Scientist: Which surface does this minibinder cover on its target, a dehydrogenase from Enterobacteriaceae?

The target sequence is: MDIIFYHPTFDTQWWIEALRKAIPQARVRAWKSGDNDSADYALVWHPPVEMLAGRDLKAVFALGGRC

The 90-residue starting binder is: MKSKEDFEKEARKFKYKLAELLFKIFKEYAKKSPARLNIEVFTRSGKKETYSMEYDPKDSKSAERMRNLLKKALTKKGILMVIIELILLN

Colleague: It covers an exposed strand and a largely hydrophobic patch beside a helix. The binder's third strand pairs with that strand, while its first helix lies across the patch. All structures and outcomes here are computed predictions, unverified by measurement.

Scientist: Each design is compared with the parent sequence, the best so far. What do K15F and L21F in the first helix do alongside V82L in the pairing strand?

Colleague: K15 and V82 contact target F61, and L21 meets target A18, L19 and A22. The combination underperforms in silico. F15 adds target Y41, and F21 reaches target W15, which binder L22 loses. Crowding is plausible, but no single mutation can be blamed.

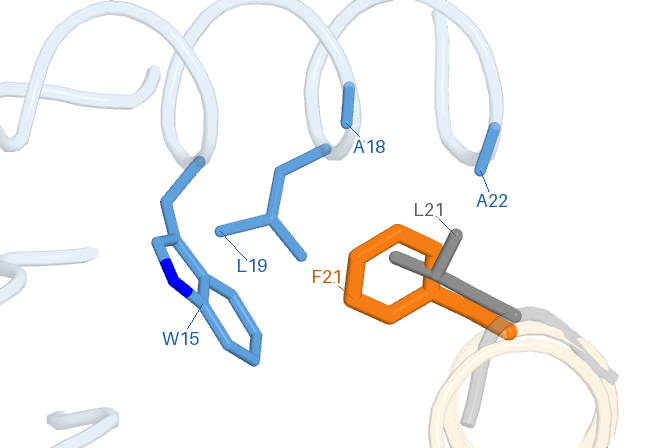
L21F beside target W15, A18, L19 and A22, with the old side chain gray, the new orange and target residues blue. Here and below, any dashes link polar atoms that lie close in one sampled model; some don't hold up in repeat predictions, and the text doesn't count them.

Scientist: And V82A alone?

Colleague: Besides touching target F61, valine makes backbone hydrogen bonds with target V60 and A62. Predicted binding is unchanged. Alanine keeps these contacts, suggesting a small side chain suffices, although binder K15 loses F61.

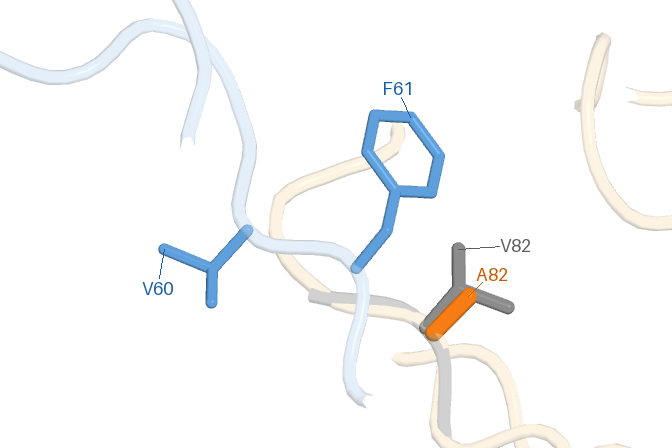
V82A beside target V60 and F61.

Scientist: What about E10I and K17S in the helix, with R44Q in a loop?

Colleague: E10 grazes target M1, K17 touches target I23 and hydrogen-bonds to Q25, and R44 bonds to the target's K58 backbone. A weaker binder is expected. I10 contacts target M1 and Q25, but S17 and Q44 lose the hydrogen bonds, which may outweigh the added packing.

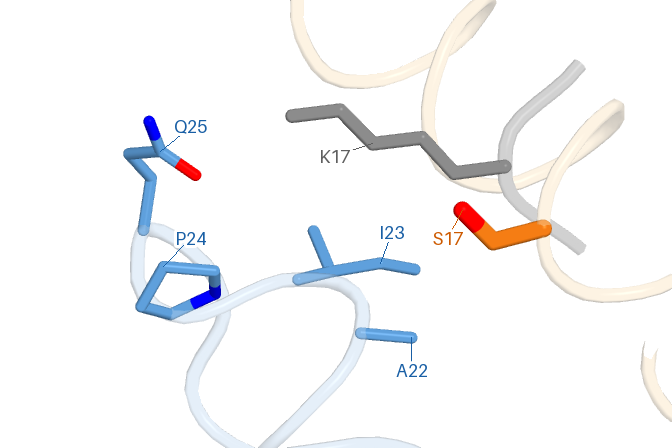
K17S beside target A22, I23, P24 and Q25.

Scientist: How does L86F fare, farther along the pairing strand?

Colleague: Leucine only skims the target loop from G64 to C67. The mutation is predicted to be neutral. F86 gains a backbone bond to target G64, perhaps offset by binder L74 losing target F61.

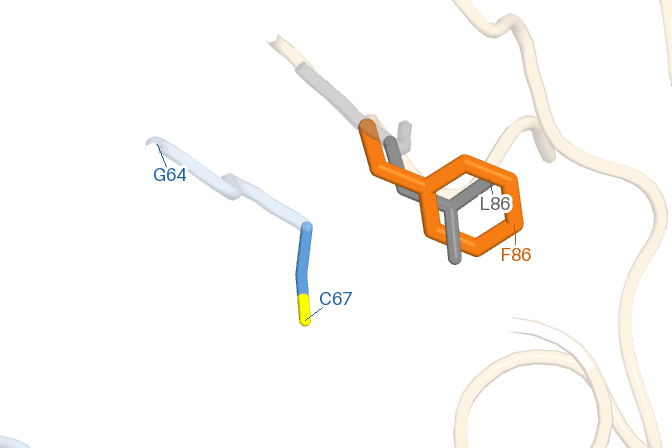
L86F beside target G64 and C67.

Scientist: And L18I, in the first helix?

Colleague: L18 rests against target F61. The calculation strongly disfavors this design. Isoleucine contacts target I23 instead, and binder K15 also loses F61. Both side chains are equally large and hydrophobic, so shape probably matters: isoleucine branches closer to the backbone.

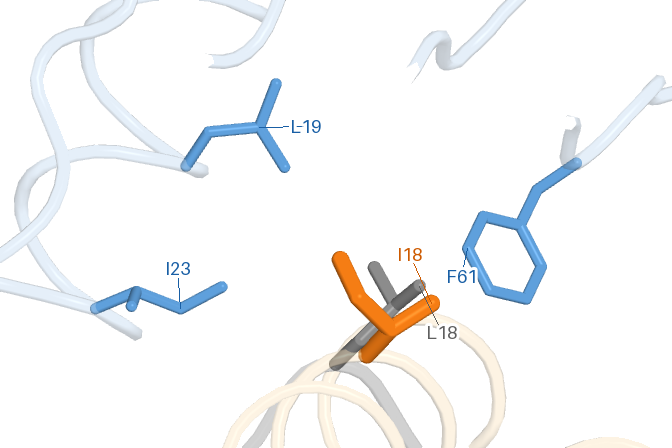
L18I beside target L19, I23 and F61.

Scientist: What does the same swap do in the strand, L80I?

Colleague: L80 pairs with target V60 through its backbone. Predicted binding stays about level. That bond survives, probably because it depends little on the side chain, though binder R44 loses its bond to target K58.

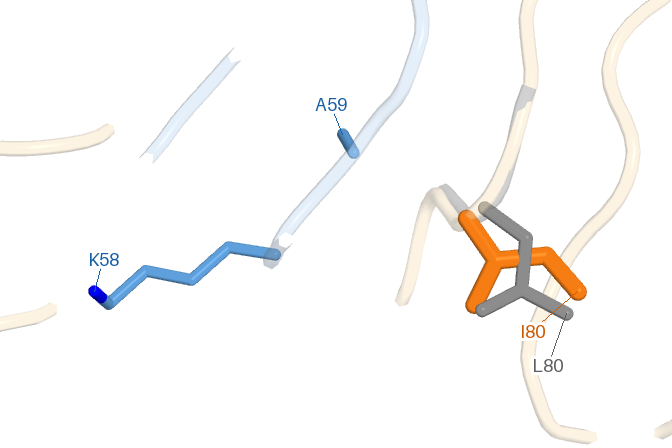
L80I beside target K58 and A59.

Scientist: Suppose Y29H in the helix accompanies L80F and I84V?

Colleague: Y29 has no stable partner, L80 pairs with target V60, and I84 pairs with target A62 and G64 while touching L63. The design performs like the parent sequence in silico. H29 gains target C67 and V84 loses L63, possibly an even trade, with strand pairing intact.

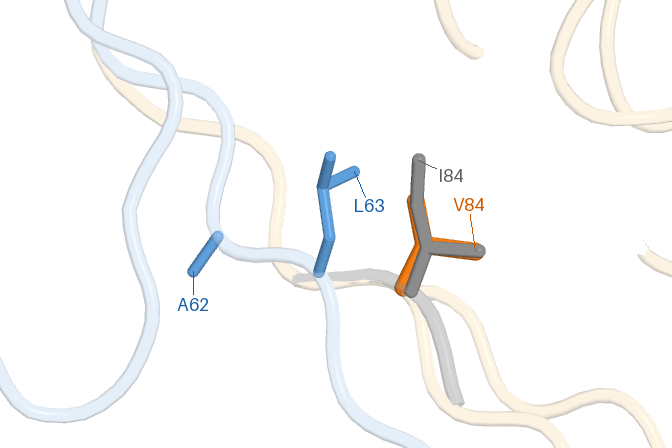
I84V beside target A62 and L63.

Scientist: What about K17Q?

Colleague: Lysine lies against target I23 and hydrogen-bonds to Q25. Predicted binding is improved, and this becomes the parent sequence. Glutamine keeps both contacts and adds a hydrogen bond to the target's A22 backbone. Its amide, both donor and acceptor, seems to suit the end of this target helix.

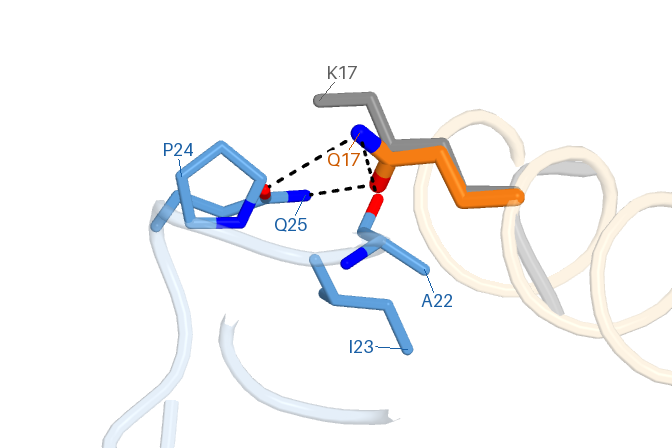
K17Q beside target A22, I23, P24 and Q25.

Scientist: And L18D?

Colleague: This replaces the leucine against target F61. A much weaker binder is expected. The complex cannot be placed reliably, so new contacts are unknown, but burying a charge among hydrophobic residues is probably costly.

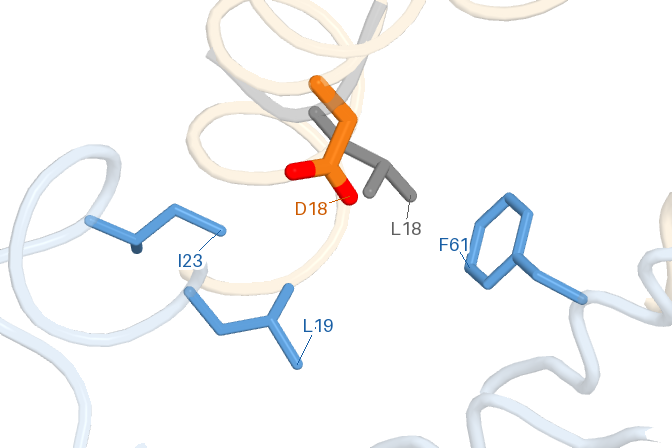
L18D, overlaid on the parent sequence's pose, beside target L19, I23 and F61.

Scientist: How do I25Y, R44I and E85S behave together?

Colleague: Helix residue I25 contacts target W14 and W15, R44 now only brushes target K58, and strand residue E85 meets target G64. The calculation has no clear preference. Y25 keeps both tryptophans, I44 has no lasting contact, S85 retains only glancing ones, and binder L88 loses target C67. Those losses may be peripheral.

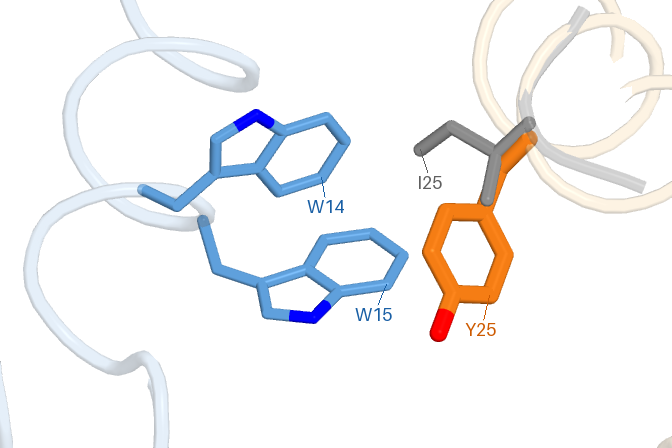
I25Y beside target W14 and W15.

Scientist: What happens with L88S, near the binder's end?

Colleague: Leucine leans on target C67. Predicted binding is essentially unchanged. Serine merely grazes target R66, suggesting the leucine contact contributes little.

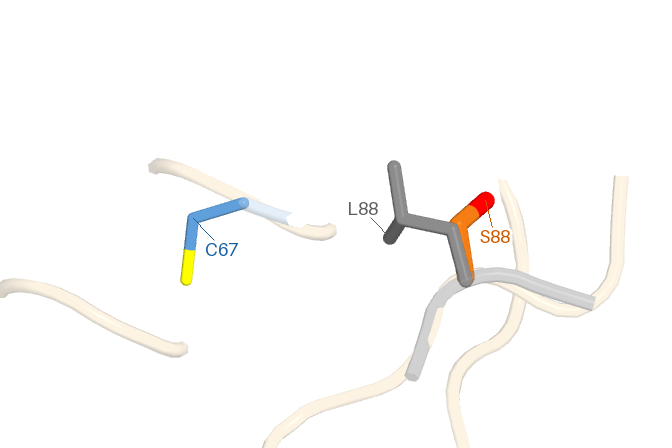
L88S beside target C67.

Scientist: And L21P?

Colleague: L21 sits against the target helix at A18, L19 and A22. The mutation is predicted to be severely deleterious. Proline keeps only A22, and binder K15 loses target F61. Lacking a backbone amide hydrogen, proline probably also distorts the binder's helix.

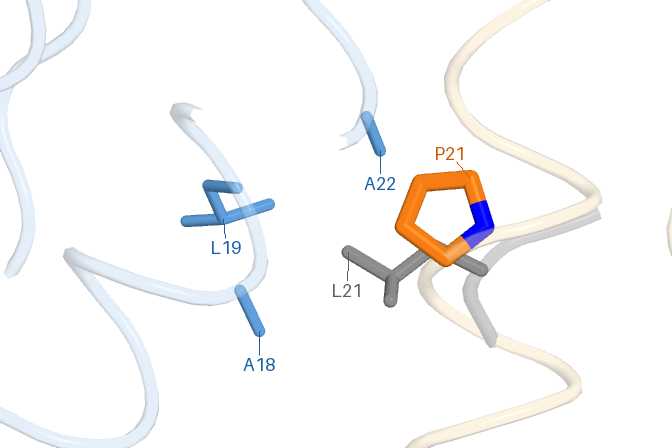
L21P beside target A18, L19 and A22.

Scientist: What about its neighbor, L22Y?

Colleague: L22 contacts target W15 and L63. This design outperforms the parent sequence in silico, so L22Y joins K17Q. Tyrosine keeps both partners, and binder L18 gains target L43. The larger ring may fill the space between the target's helix and strand more fully.

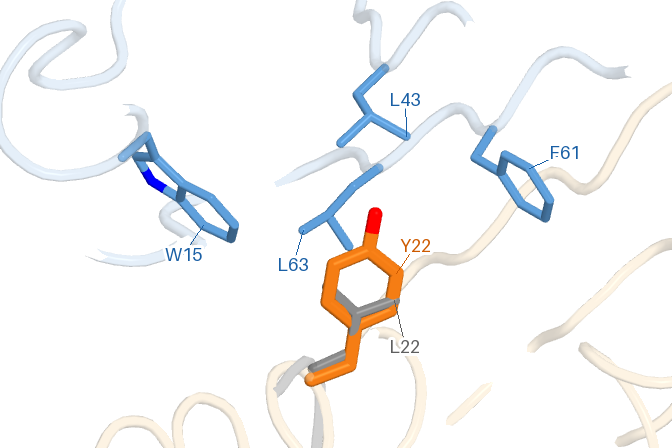
L22Y beside target W15, L43, F61 and L63.

Scientist: What comes of I25V and E85N, with I79L in the loop before the pairing strand?

Colleague: I25 touches target W14 and W15. E85 only brushes target W45 and G64 here, as I79 does K58 and A59. A stronger binder is expected, and all three mutations are carried forward. V25 keeps the tryptophans, N85 remains marginal, and L79 reaches target F61. That contact could explain the gain, but it is not isolated.

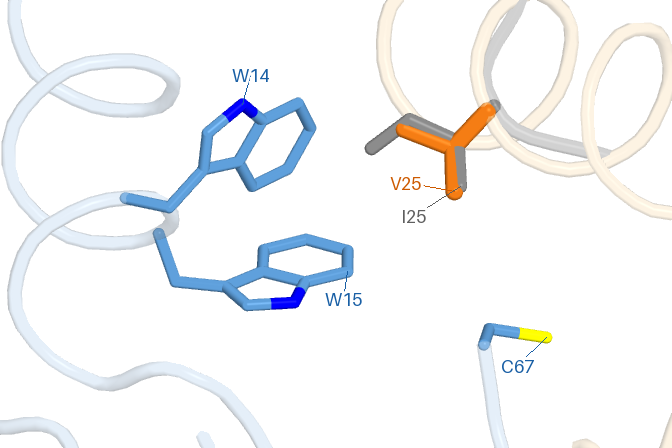
I25V beside target W14, W15 and C67.

Scientist: And L18V, L79F and L80Y together?

Colleague: L18 and L79 both meet target F61, while L80 pairs with target V60. Predicted binding is greatly reduced. Yet those contacts persist, F79 adds target A59, and Y80 spreads over target L57 to V60, so the contacts don't explain it. Valine's early branch at position 18 is a suspect, given L18I, though the other mutations may contribute.

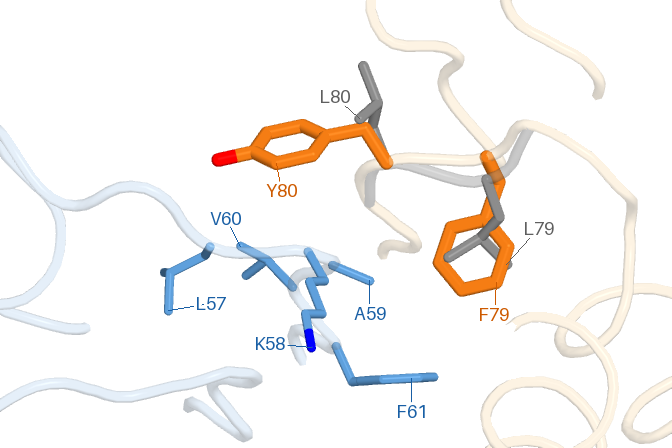
L80Y and L79F beside target L57, K58, A59, V60 and F61.

Scientist: What does N85G do?

Colleague: Asparagine lightly touches target W45, G64 and G65. The predicted effect is neutral. Glycine just skims G64, and binder F26 loses target C67. The side chain at position 85 appears dispensable.

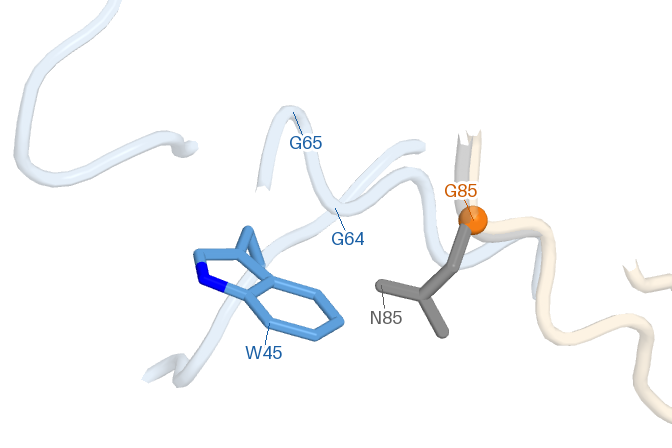
N85G beside target W45, G64 and G65.

Scientist: How about Q17D, L79I and N85E?

Colleague: Q17 bonds to target A22 and Q25 and touches I23, L79 meets target F61, and N85 has only faint contacts. The calculation disfavors the combination. D17 loses the hydrogen bonds and I79 nearly leaves F61. These losses may outweigh the contacts that binder E85, L86 and L88 gain with target R66.

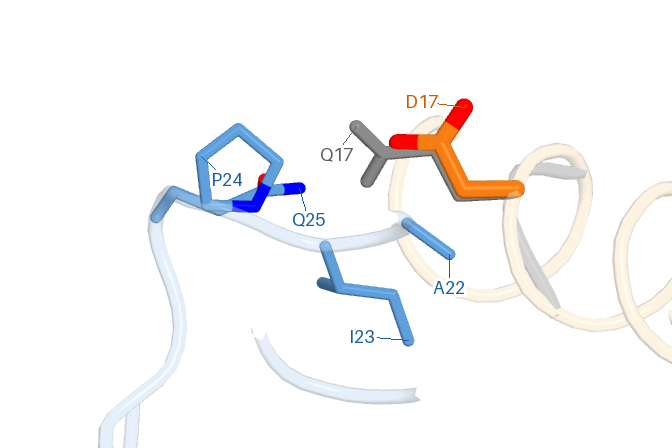
Q17D beside target A22, I23, P24 and Q25.

Scientist: And L18N?

Colleague: Leucine's partner is still target F61. This design underperforms by a wide margin in silico. Asparagine hardly reaches target L19, I23, L43 or F61, and binder K15, Y22 and I83 lose target F61, L63 and A62, respectively. Even uncharged, a polar group seems poorly suited to this hydrophobic site.

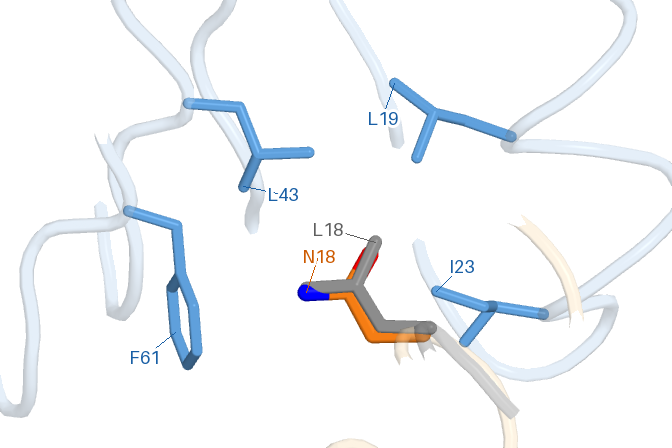
L18N beside target L19, I23, L43 and F61.

Scientist: Which design is best overall?

Colleague: The one carrying K17Q, L22Y, I25V, I79L and E85N. It is expected to be a far stronger binder than the start, and its interface is confidently predicted.

Its sequence is: MKSKEDFEKEARKFKYQLAELYFKVFKEYAKKSPARLNIEVFTRSGKKETYSMEYDPKDSKSAERMRNLLKKALTKKGLLMVIINLILLN

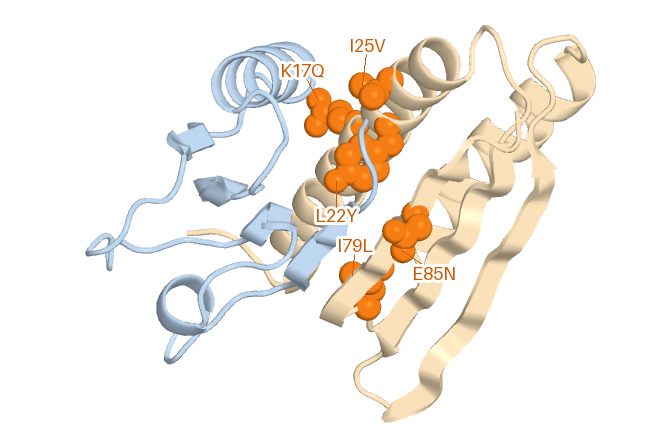
The final complex, with the target pale blue, the binder pale orange and side chains that differ from the start as orange spheres.

Scientist: So what does this target want from a binder?

Colleague: The predictions favor a hydrophobic cluster around target F61, formed by binder F14, L18, L74 and L79, with K15 alongside. Position 18 is especially demanding, and leucine beats every alternative tried. Along that helix, they favor glutamine at 17 for hydrogen bonds to target A22 and Q25, leucine at 21 against the target helix, and tyrosine at 22 against target W15 and L63. Position 25 accommodates aliphatic or aromatic side chains against the target's tryptophans.

They also favor keeping binder positions 80, 82 and 84 paired through the backbone with target V60, A62 and G64. Side chains there, and at 85, 86 and 88, appear more forgiving. The changes to avoid, by these predictions, are polar or early-branching residues at 18, proline at 21, and probably short side chains at 17, although those appear only in combinations.